The target is an XRE family transcriptional regulator from Bacillaceae.

Target sequence: MNTKLNTWIQKHNLDLQWFQEASKFPSYQVQKLLDDPQYKPDGTTMRIVLSIVKKKEDTAKLSDFWDV

Starting antibody Fv, numbered sequentially along each chain: VH: EVQLVQSGAEVKKPGESLKISCKGSGYTFTDYPLGWVRQMPGKGLEWMGIIWIEESFTRYSPSFQGQVTISADKSITTAYLQWSSLKASDTAMYYCARFGFDPPAGFDHWGQGTLVTVSS VL: DIVMTQTPLSSPVTLGQPASISCRSSQSLLLTKDITSLYWLQQRPGQPPRLLIYEASNRFSGVPDRFSGSGAGTDFTLKISRVEAEDVGVYYCMQDYEEPYTFGGGTKVEIK

This is the structural model for those sequences.
């Protein structure tokens, strides 16, 4: 089951390794962010993810990835 | 330059409502979350909550959930903190602060503070 | 909630001498392999807080290099290599590893 973040990564021709390297999150957190649609990260995690995504798509918003 | 300018000091009585403001300038207001921090007289700092302005998405500290409302008006680049019914224990200095990311700098710019005094 | 414990509560220092402030968190603040969710703030008398250090050890823009942060996991230190008169104030550590964000109780630096 893919999260919106995982779908976004695939649409931009990126992969798991790219996200792991960009975020430097532990593997368990990467797995939740990419594979668990029920996972609701806290505000700090959302901010870091958005920072990374905005380097590829500067118009990206929090609501592109999570129901807020 | 990044500036956060808060509304002026308030003297209120218990049971009154209040809405204080924080106006941001010198940056794209909707790109950065904005937090509110309380400092009771002679005490340390307490995080009250944060708003993601573009989405109007708020997160509250459990200590303040249901006690205050955080909001923003994008058209005038202004965030708000409001009480429906003030208590004497709400007497404090209130700061707004911008939450920076890329790099993840935390509360990187602060307003000058708004002193709220609640007394009978 | 993550408890942030600062020591000492008060640090009187002779002008030009070093100061060292400790912050201990009730759990690890390591958010990623490289990012520690720990900050140091300065509050001069009568002023709002100002950011000094982010990610445990990075000086924020405009902060003099006499301020340095170090530490990892649960134990963190802010050092002022040569205290100046303008350094008088209260210093806070803060975490944003998880909500609610929490602050240490503060350390007052003063000239003796």
């Amino acid at each position: 089951m893919n999260t919106k973040l995982n779908t976004w990564i695939q649409k931009h021709n990126l992969d798991l390794q790219w996200f792991q390297e960009a975020s430097k999150f532990p593997s368990y957190q990467v797995q939740k962010l990419l594979d668990d649609p029920q996972y609701k990260p806290d505000g700090t995690t959302m901010r870091i993810v958005l920072s990374i995504v905005k380097k590829k798509e500067d118009t990206a918003k929090l609501s592109d990835f999570w129901d807020v | 330059e990044v500036q956060l300018v808060q509304s002026g000091a308030e003297v209120k009585k218990p049971g009154e409502s209040l809405k204080i403001s924080c106006k941001g300038s010198g940056y794209t207001f909707t790109d950065y979350p904005l937090g509110w921090v309380r400092q009771m007289p002679g005490k340390g700092l307490e995080w009250m909550g944060i708003i993601w302005i573009e989405e109007s998405f708020t997160r509250y500290s459990p200590s303040f959930q249901g006690q205050v409302t955080i909001s923003a008006d994008k058209s005038i680049t202004t965030a708000y903190l409001q009480w429906s019914s003030l208590k004497a224990s709400d007497t404090a200095m209130y700061y707004c602060a911008r939450f920076g990311f890329d790099p993840p700098a935390g509360f990187d710019h602060w307003g000058q503070g708004t002193l709220v005094t609640v007394s009978s | 909630d993550i408890v942030m414990t600062q020591t000492p509560l008060s640090s009187p220092v002779t002008l030009g001498q070093p100061a060292s402030i400790s912050c201990r968190s009730s759990q690890s603040l390591l958010l990623t392999k490289d990012i520690t969710s720990l900050y140091w703030l300065q509050q001069r008398p009568g002023q709002p807080p100002r950011l000094l250090i982010y990610e445990a050890s990075n000086r924020f823009s405009g902060v003099p290099d006499r301020f340095s942060g170090s530490g990892a996991g649960t134990d963190f230190t802010l050092k002022i290599s040569r205290v100046e008169a303008e350094d008088v104030g209260v210093y806070y550590c803060m975490q944003d590893y998880e909500e609610p964000y929490t602050f240490g109780g503060g350390t007052k630096v003063e000239i003796k």

Every structure here, and every verdict on whether an edit helps or harms binding, is computed rather than measured.

The first mutant combines heavy-chain F57W with light-chain D34Q, and predicted affinity decreases. In the starting design, F57 in CDR-H2 rests against target L62 and V68, while D34 in CDR-L1 forms a salt bridge with target K24. The mutant cannot be placed reliably on the target. Tryptophan may be too bulky, or the lost charge may matter. The starting design remains the incumbent, the best design so far.

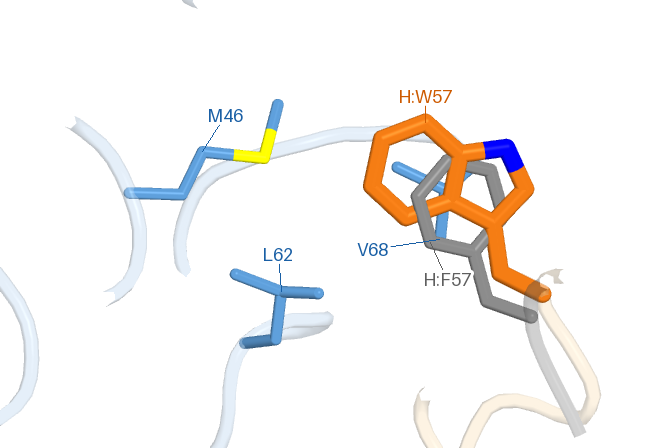
Heavy-chain F57W, with the old side chain in gray, the new one in orange, and target M46, L62 and V68 in blue. Here and below, any dashes link polar atoms that lie close in one sampled model; the text counts only contacts that most of the models share.

With heavy-chain W52F and F57M, computed binding goes down. W52 in CDR-H2 lies against target R47, L50 and L62, sharing L62 with F57. No dependable bound structure emerges for the mutant. Both replacements are still hydrophobic, which suggests that this patch also needs a particular size or shape.

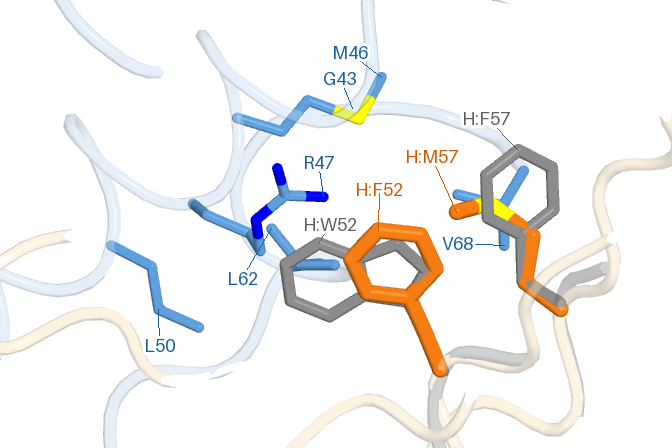
Heavy-chain W52F and F57M beside target G43, M46, R47, L50, L62 and V68.

Pairing heavy-chain G100N with light-chain Y39F is predicted to diminish binding. G100 in CDR-H3 and Y39 in CDR-L1 only graze target R47, and the mutant's placement is uncertain, so the contacts do not explain the loss. Glycine's backbone freedom or the tyrosine hydroxyl may help shape the loops.

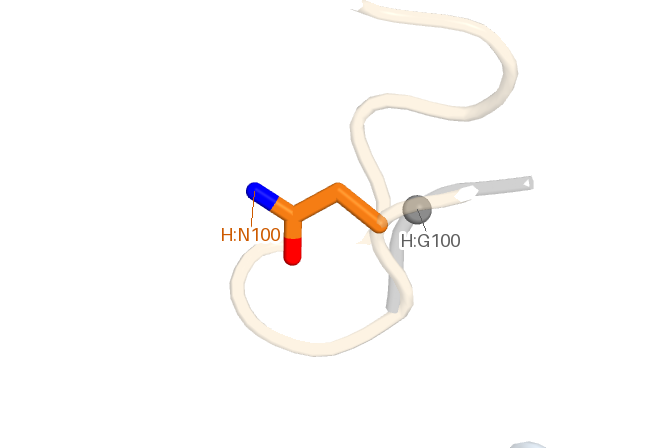
A close-up of heavy-chain G100N.

Heavy-chain F57Y comes alone, and predicted affinity increases. The ring still meets target L62 and V68, and the new contacts belong to its neighbors: heavy-chain W52 reaches target M46, while heavy-chain E55 touches target S63 and hydrogen bonds to its backbone. The added hydroxyl may settle CDR-H2 into a better position without sacrificing aromatic packing. This mutant becomes the incumbent.

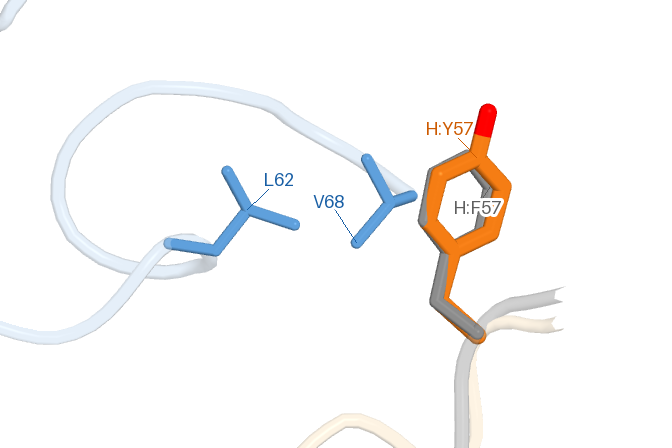
Heavy-chain F57Y next to target L62 and V68.

The next mutant carries heavy-chain E55Y and F101G, and computed binding goes down sharply. In the incumbent, E55 hydrogen bonds to the backbone of target L62 and S63, and F101 in CDR-H3 covers target R47, L50 and S51. The mutant has no convincing bound arrangement. Glycine removes a whole ring from the helix face, a plausible cost, although the edit at 55 could also contribute.

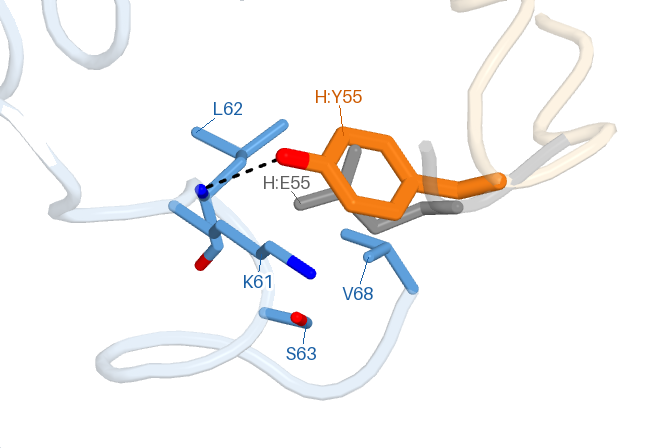
Heavy-chain E55Y with target K61, L62, S63 and V68.

When heavy-chain E55Y is paired with light-chain K33L, predicted affinity decreases steeply. K33 in CDR-L1 lies against target K24, and their backbones share a hydrogen bond. Leucine could in principle keep that bond, but a hydrophobic side chain may suit this polar edge poorly. With no trustworthy model of the complex and neither edit tested alone, the cause stays open.

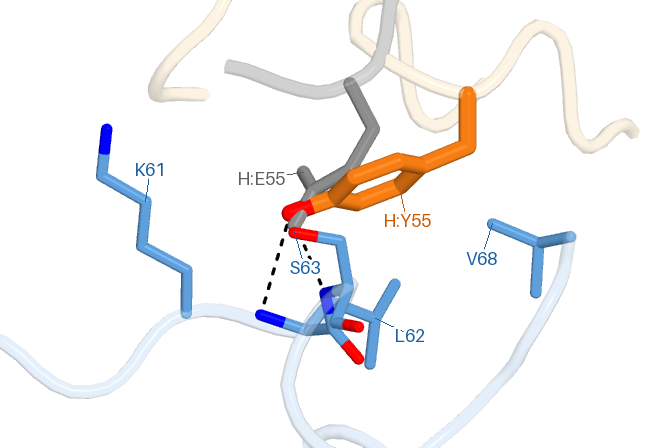
Target K61, L62, S63 and V68 around heavy-chain E55Y.

Together, heavy-chain P33E and F99Y are predicted to boost binding. P33 in CDR-H1 has no lasting contact with the target, whereas E33 forms a salt bridge with target R47. In CDR-H3, Y99 leans on that same arginine, as the phenylalanine does. Arginine suits both partners, offering a positive charge to the carboxylate and a flat surface to the ring. The bridge is an appealing explanation, but the gain belongs to the pair, and both edits enter the incumbent.

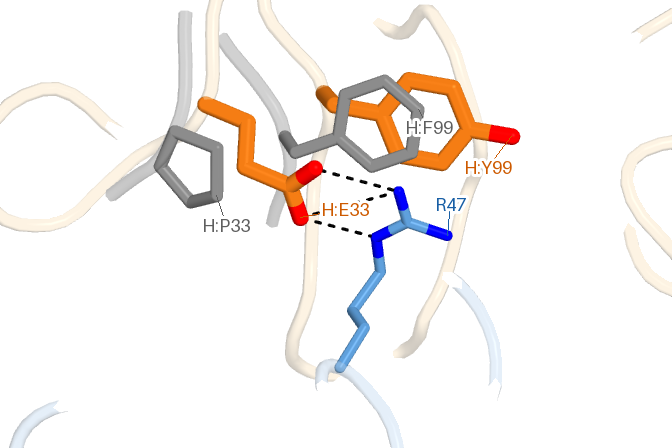
Heavy-chain F99Y and P33E near target R47.

Light-chain T32W and K33F make computed binding go down. W32 keeps the threonine's contacts with target K24 and F25 and adds P26. F33, however, loses the backbone hydrogen bond to K24 and only brushes target S23 and K24. Packing also disappears between light-chain D34 and target K24, heavy-chain W52 and target M46, and heavy-chain F101 and target S51. Two large rings in CDR-L1 may shift the antibody enough to loosen distant contacts.

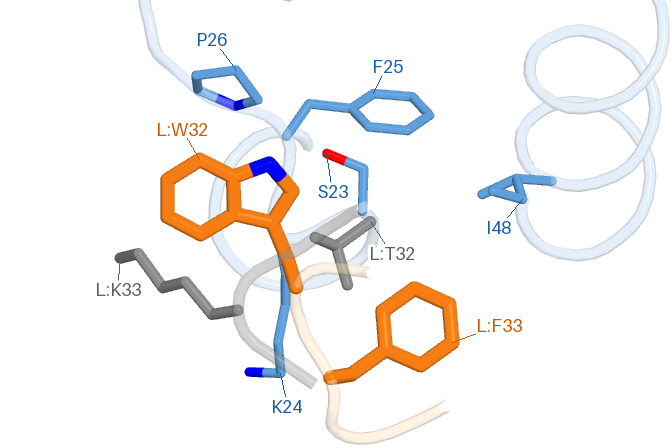
Light-chain T32W and K33F alongside target S23, K24, F25, P26 and I48.

For heavy-chain W52M with Y57Q, predicted affinity decreases greatly. The incumbent's W52 spans target G43, M46, R47 and L62, and its Y57 meets target L62 and V68. The mutant finds no well-defined position. Flexible methionine and polar glutamine probably cannot reproduce the broad, rigid surface that the rings present to this largely hydrophobic patch.

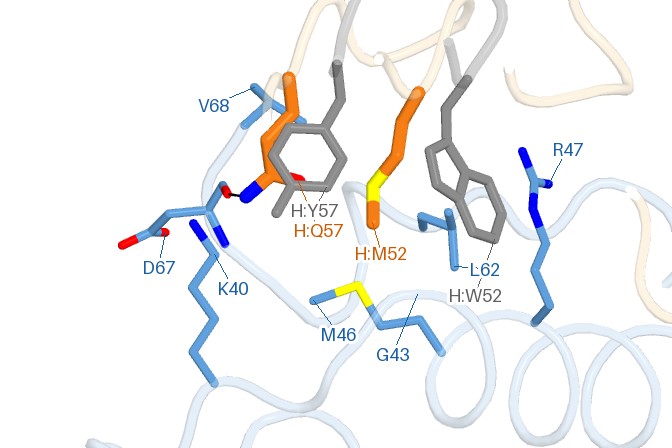
Heavy-chain W52M and Y57Q among target K40, G43, M46, R47, L62, D67 and V68.

Heavy-chain E33D and the reversion Y57F are predicted to diminish binding severely. D33 still pairs with target R47, but light-chain D96 loses its own salt bridge to that arginine. F57 keeps target V68 and lets go of L62, and heavy-chain E55 parts from V68. Heavy-chain E54 trades contact with target K61 for a salt bridge to target K54. The shorter acid may distort the arrangement around R47, while the reversion undoes an earlier gain. Even conservative edits can be expensive.

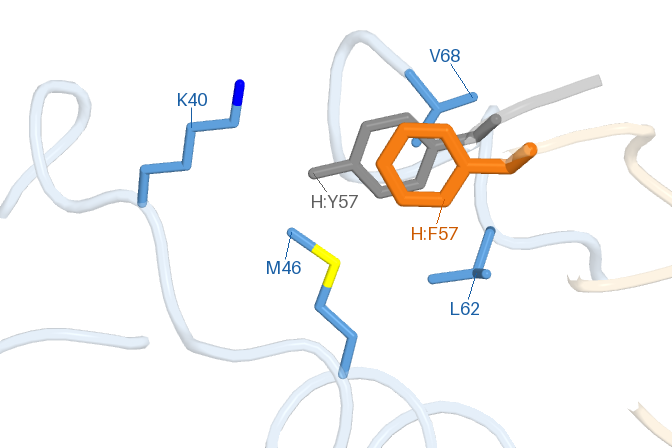
Heavy-chain Y57F with target K40, M46, L62 and V68.

In the mutant with heavy-chain E33P and F101E, computed binding goes down. The restored proline touches target R47 but cannot form a salt bridge. F101 sits against target S51 and K54 in the incumbent, whereas E101 merely skims L50, S51 and K54, forming no bridge with the lysine. Heavy-chain W52 also loses target M46. Giving up both a charge pair and a packed ring probably accounts for the decline.

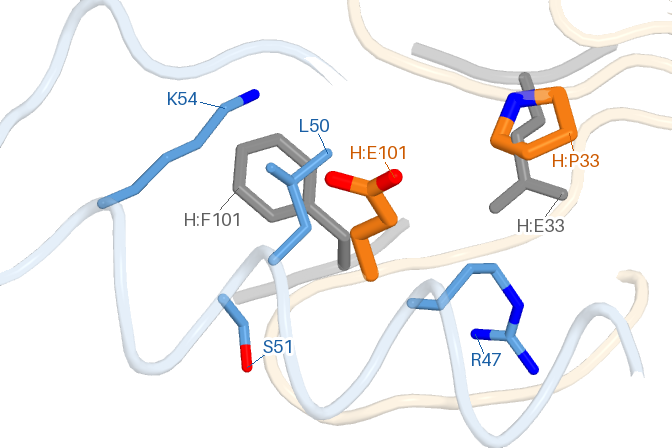
Heavy-chain F101E and E33P near target R47, L50, S51 and K54.

Heavy-chain E55Y now arrives with light-chain D34E, and predicted affinity increases. Y55 keeps the hydrogen bond to the backbone of target L62, loses the one to S63, and lies across K61, L62, S63 and V68. E34 still touches target K24, though without the salt bridge. Nearby, heavy-chain W52 exchanges target G43 for L50, heavy-chain E54 and Y57 lose target K61 and L62 respectively, and heavy-chain R59 approaches the similarly charged target R47.

The tyrosine's broad surface may outweigh these costs, though neither edit is isolated. Both are carried forward. The earlier E55Y mutants have different partner edits and a different background, so a loss for a pair need not rule out each of its members.

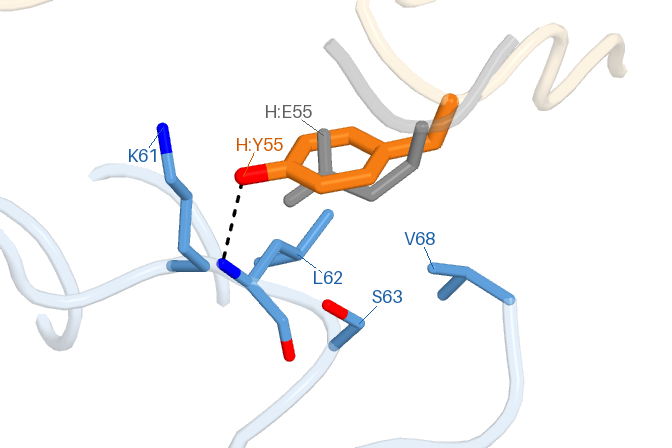
Heavy-chain E55Y beside target K61, L62, S63 and V68.

Combining heavy-chain D102Y with light-chain K33L is predicted to diminish binding drastically. D102 in CDR-H3 has no stable target contact to lose, while K33 supplies packing and a backbone hydrogen bond at target K24. The mutant's binding geometry is unresolved. Both mutants containing K33L fare very badly, which casts suspicion on the leucine without proving it responsible.

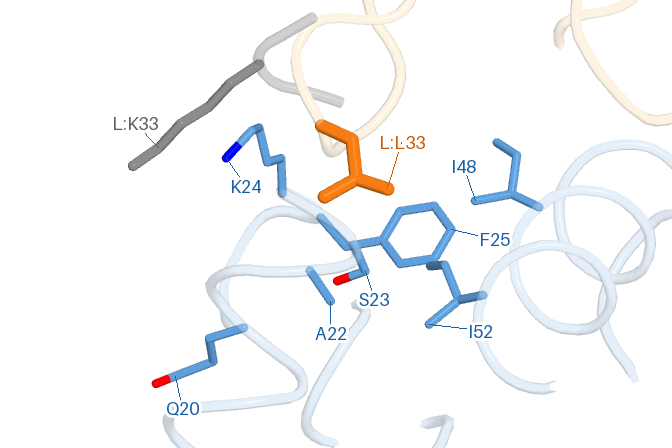
Light-chain K33L, laid onto the earlier design's pose, with target Q20, A22, S23, K24, F25, I48 and I52.

With heavy-chain Y99V and light-chain K33S, predicted affinity decreases. V99 still touches target R47, and S33 preserves the backbone hydrogen bond to target K24 but no longer packs against it. Heavy-chain Y57 loses target K40 and M46, heavy-chain W52 shifts from target L50 to G43, and heavy-chain F101 gains target K54. The smaller side chains seem to keep the basic connections while giving a looser fit.

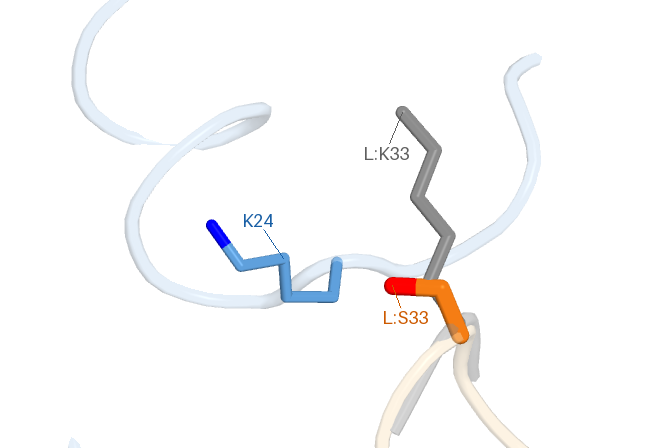
Light-chain K33S next to target K24.

With heavy-chain D102Y and A105P, computed binding goes up. Where the aspartate makes no consistent contact, Y102 lies against target R47, I48 and S51, extending the antibody's coverage of the helix. Heavy-chain F101 gains target S51 and K54, and light-chain D96 adds a hydrogen bond to target T44. P105, like the alanine it replaces, has no steady contact, but it may stiffen CDR-H3 in a useful shape. The two edits join the incumbent together.

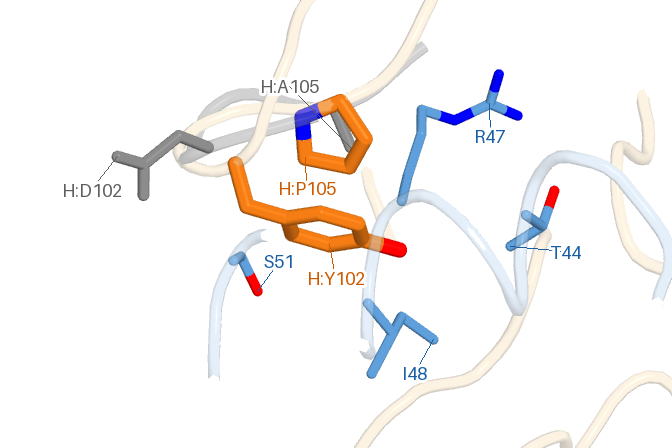
Heavy-chain D102Y and A105P with target T44, R47, I48 and S51.

On its own, heavy-chain W52E makes predicted affinity decrease dramatically. W52 nestles among target M46, R47, L50 and L62, and the mutant yields no reliable complex. Although glutamate could complement the arginine, it probably leaves a gap and puts a charge among nonpolar side chains. This single edit is the clearest evidence for keeping the tryptophan.

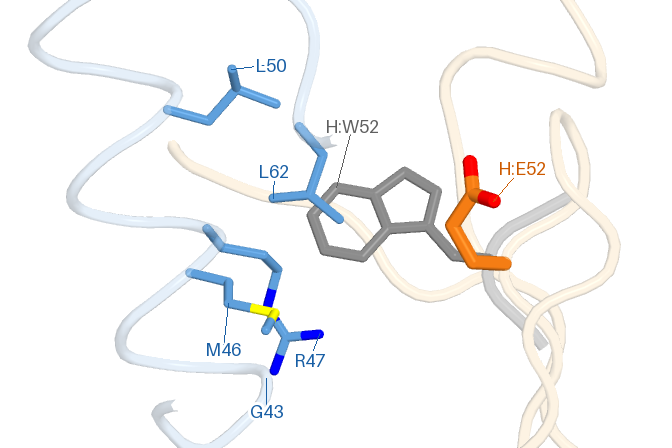
Heavy-chain W52E, laid onto the earlier design's pose, with target G43, M46, R47, L50 and L62.

Heavy-chain Y57F and Y102F are predicted to diminish binding. F57 retains the tyrosine's contacts with target K40, M46 and V68, while F102 keeps target R47 and I48 but loses S51. Packing is also lost between heavy-chain W52 and target M46, and between light-chain D96 and target T44. Neither tyrosine shows a hydrogen bond to the target, so one or both hydroxyls may instead help position the rings. The incumbent stands.

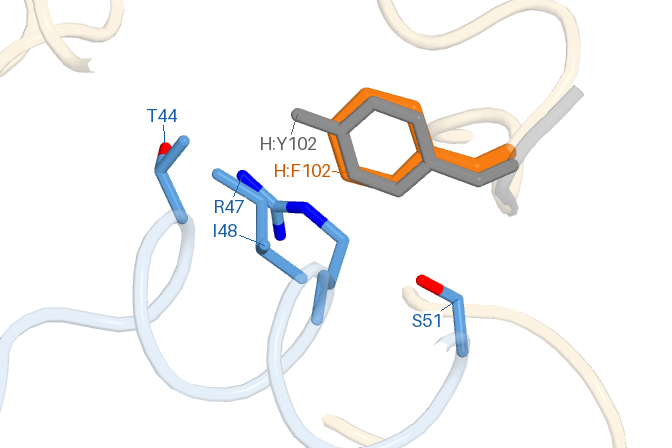
Heavy-chain Y102F near target T44, R47, I48 and S51.

The best design overall carries heavy-chain P33E, E55Y, F57Y, F99Y, D102Y and A105P, plus light-chain D34E. Its predicted binding is far better than that of the starting design, and its interface is modelled with confidence.

Final sequence: VH: EVQLVQSGAEVKKPGESLKISCKGSGYTFTDYELGWVRQMPGKGLEWMGIIWIEYSYTRYSPSFQGQVTISADKSITTAYLQWSSLKASDTAMYYCARYGFYPPPGFDHWGQGTLVTVSS VL: DIVMTQTPLSSPVTLGQPASISCRSSQSLLLTKEITSLYWLQQRPGQPPRLLIYEASNRFSGVPDRFSGSGAGTDFTLKISRVEAEDVGVYYCMQDYEEPYTFGGGTKVEIK

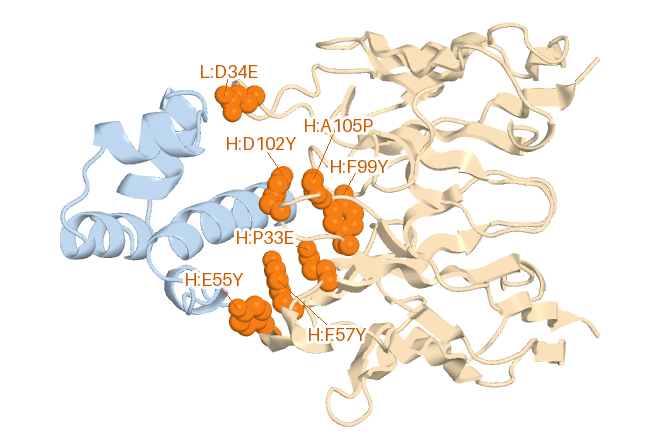
The whole final complex, with the target in pale blue, the antibody in pale orange, and side chains that differ from the start as orange spheres.

The predictions favor a binder that surrounds target R47 with acids and aromatic rings. Heavy-chain E33 and light-chain D96 supply the salt bridges, light-chain Y101 adds a hydrogen bond, and heavy-chain W52, Y99, F101 and Y102 provide the packing. The rings at 101 and 102 continue along the target helix over I48, L50, S51 and K54, with proline at heavy-chain 105 as a possible support.

For the hydrophobic patch around target M46, L62 and V68, the predictions favor tryptophan at heavy-chain 52 and tyrosine at 57, the two choices backed by single edits. Tyrosine also fits at heavy-chain 55 in the final context. At target K24 and F25, they favor polar light-chain residues, T32, K33 and E34, with the backbone hydrogen bond from K33 intact.

The changes to avoid, mostly judged in pairs, are shrinking or charging the heavy-chain aromatics, stripping the hydroxyls from heavy-chain 57 and 102, shortening or removing the acid at heavy-chain 33, and putting a hydrophobic or very small residue at light-chain 33. Heavy-chain G100 and light-chain Y39 are also safer left alone. Across these predictions, the favored designs add charge or surface where the interface has room and keep the aromatic packing already in place.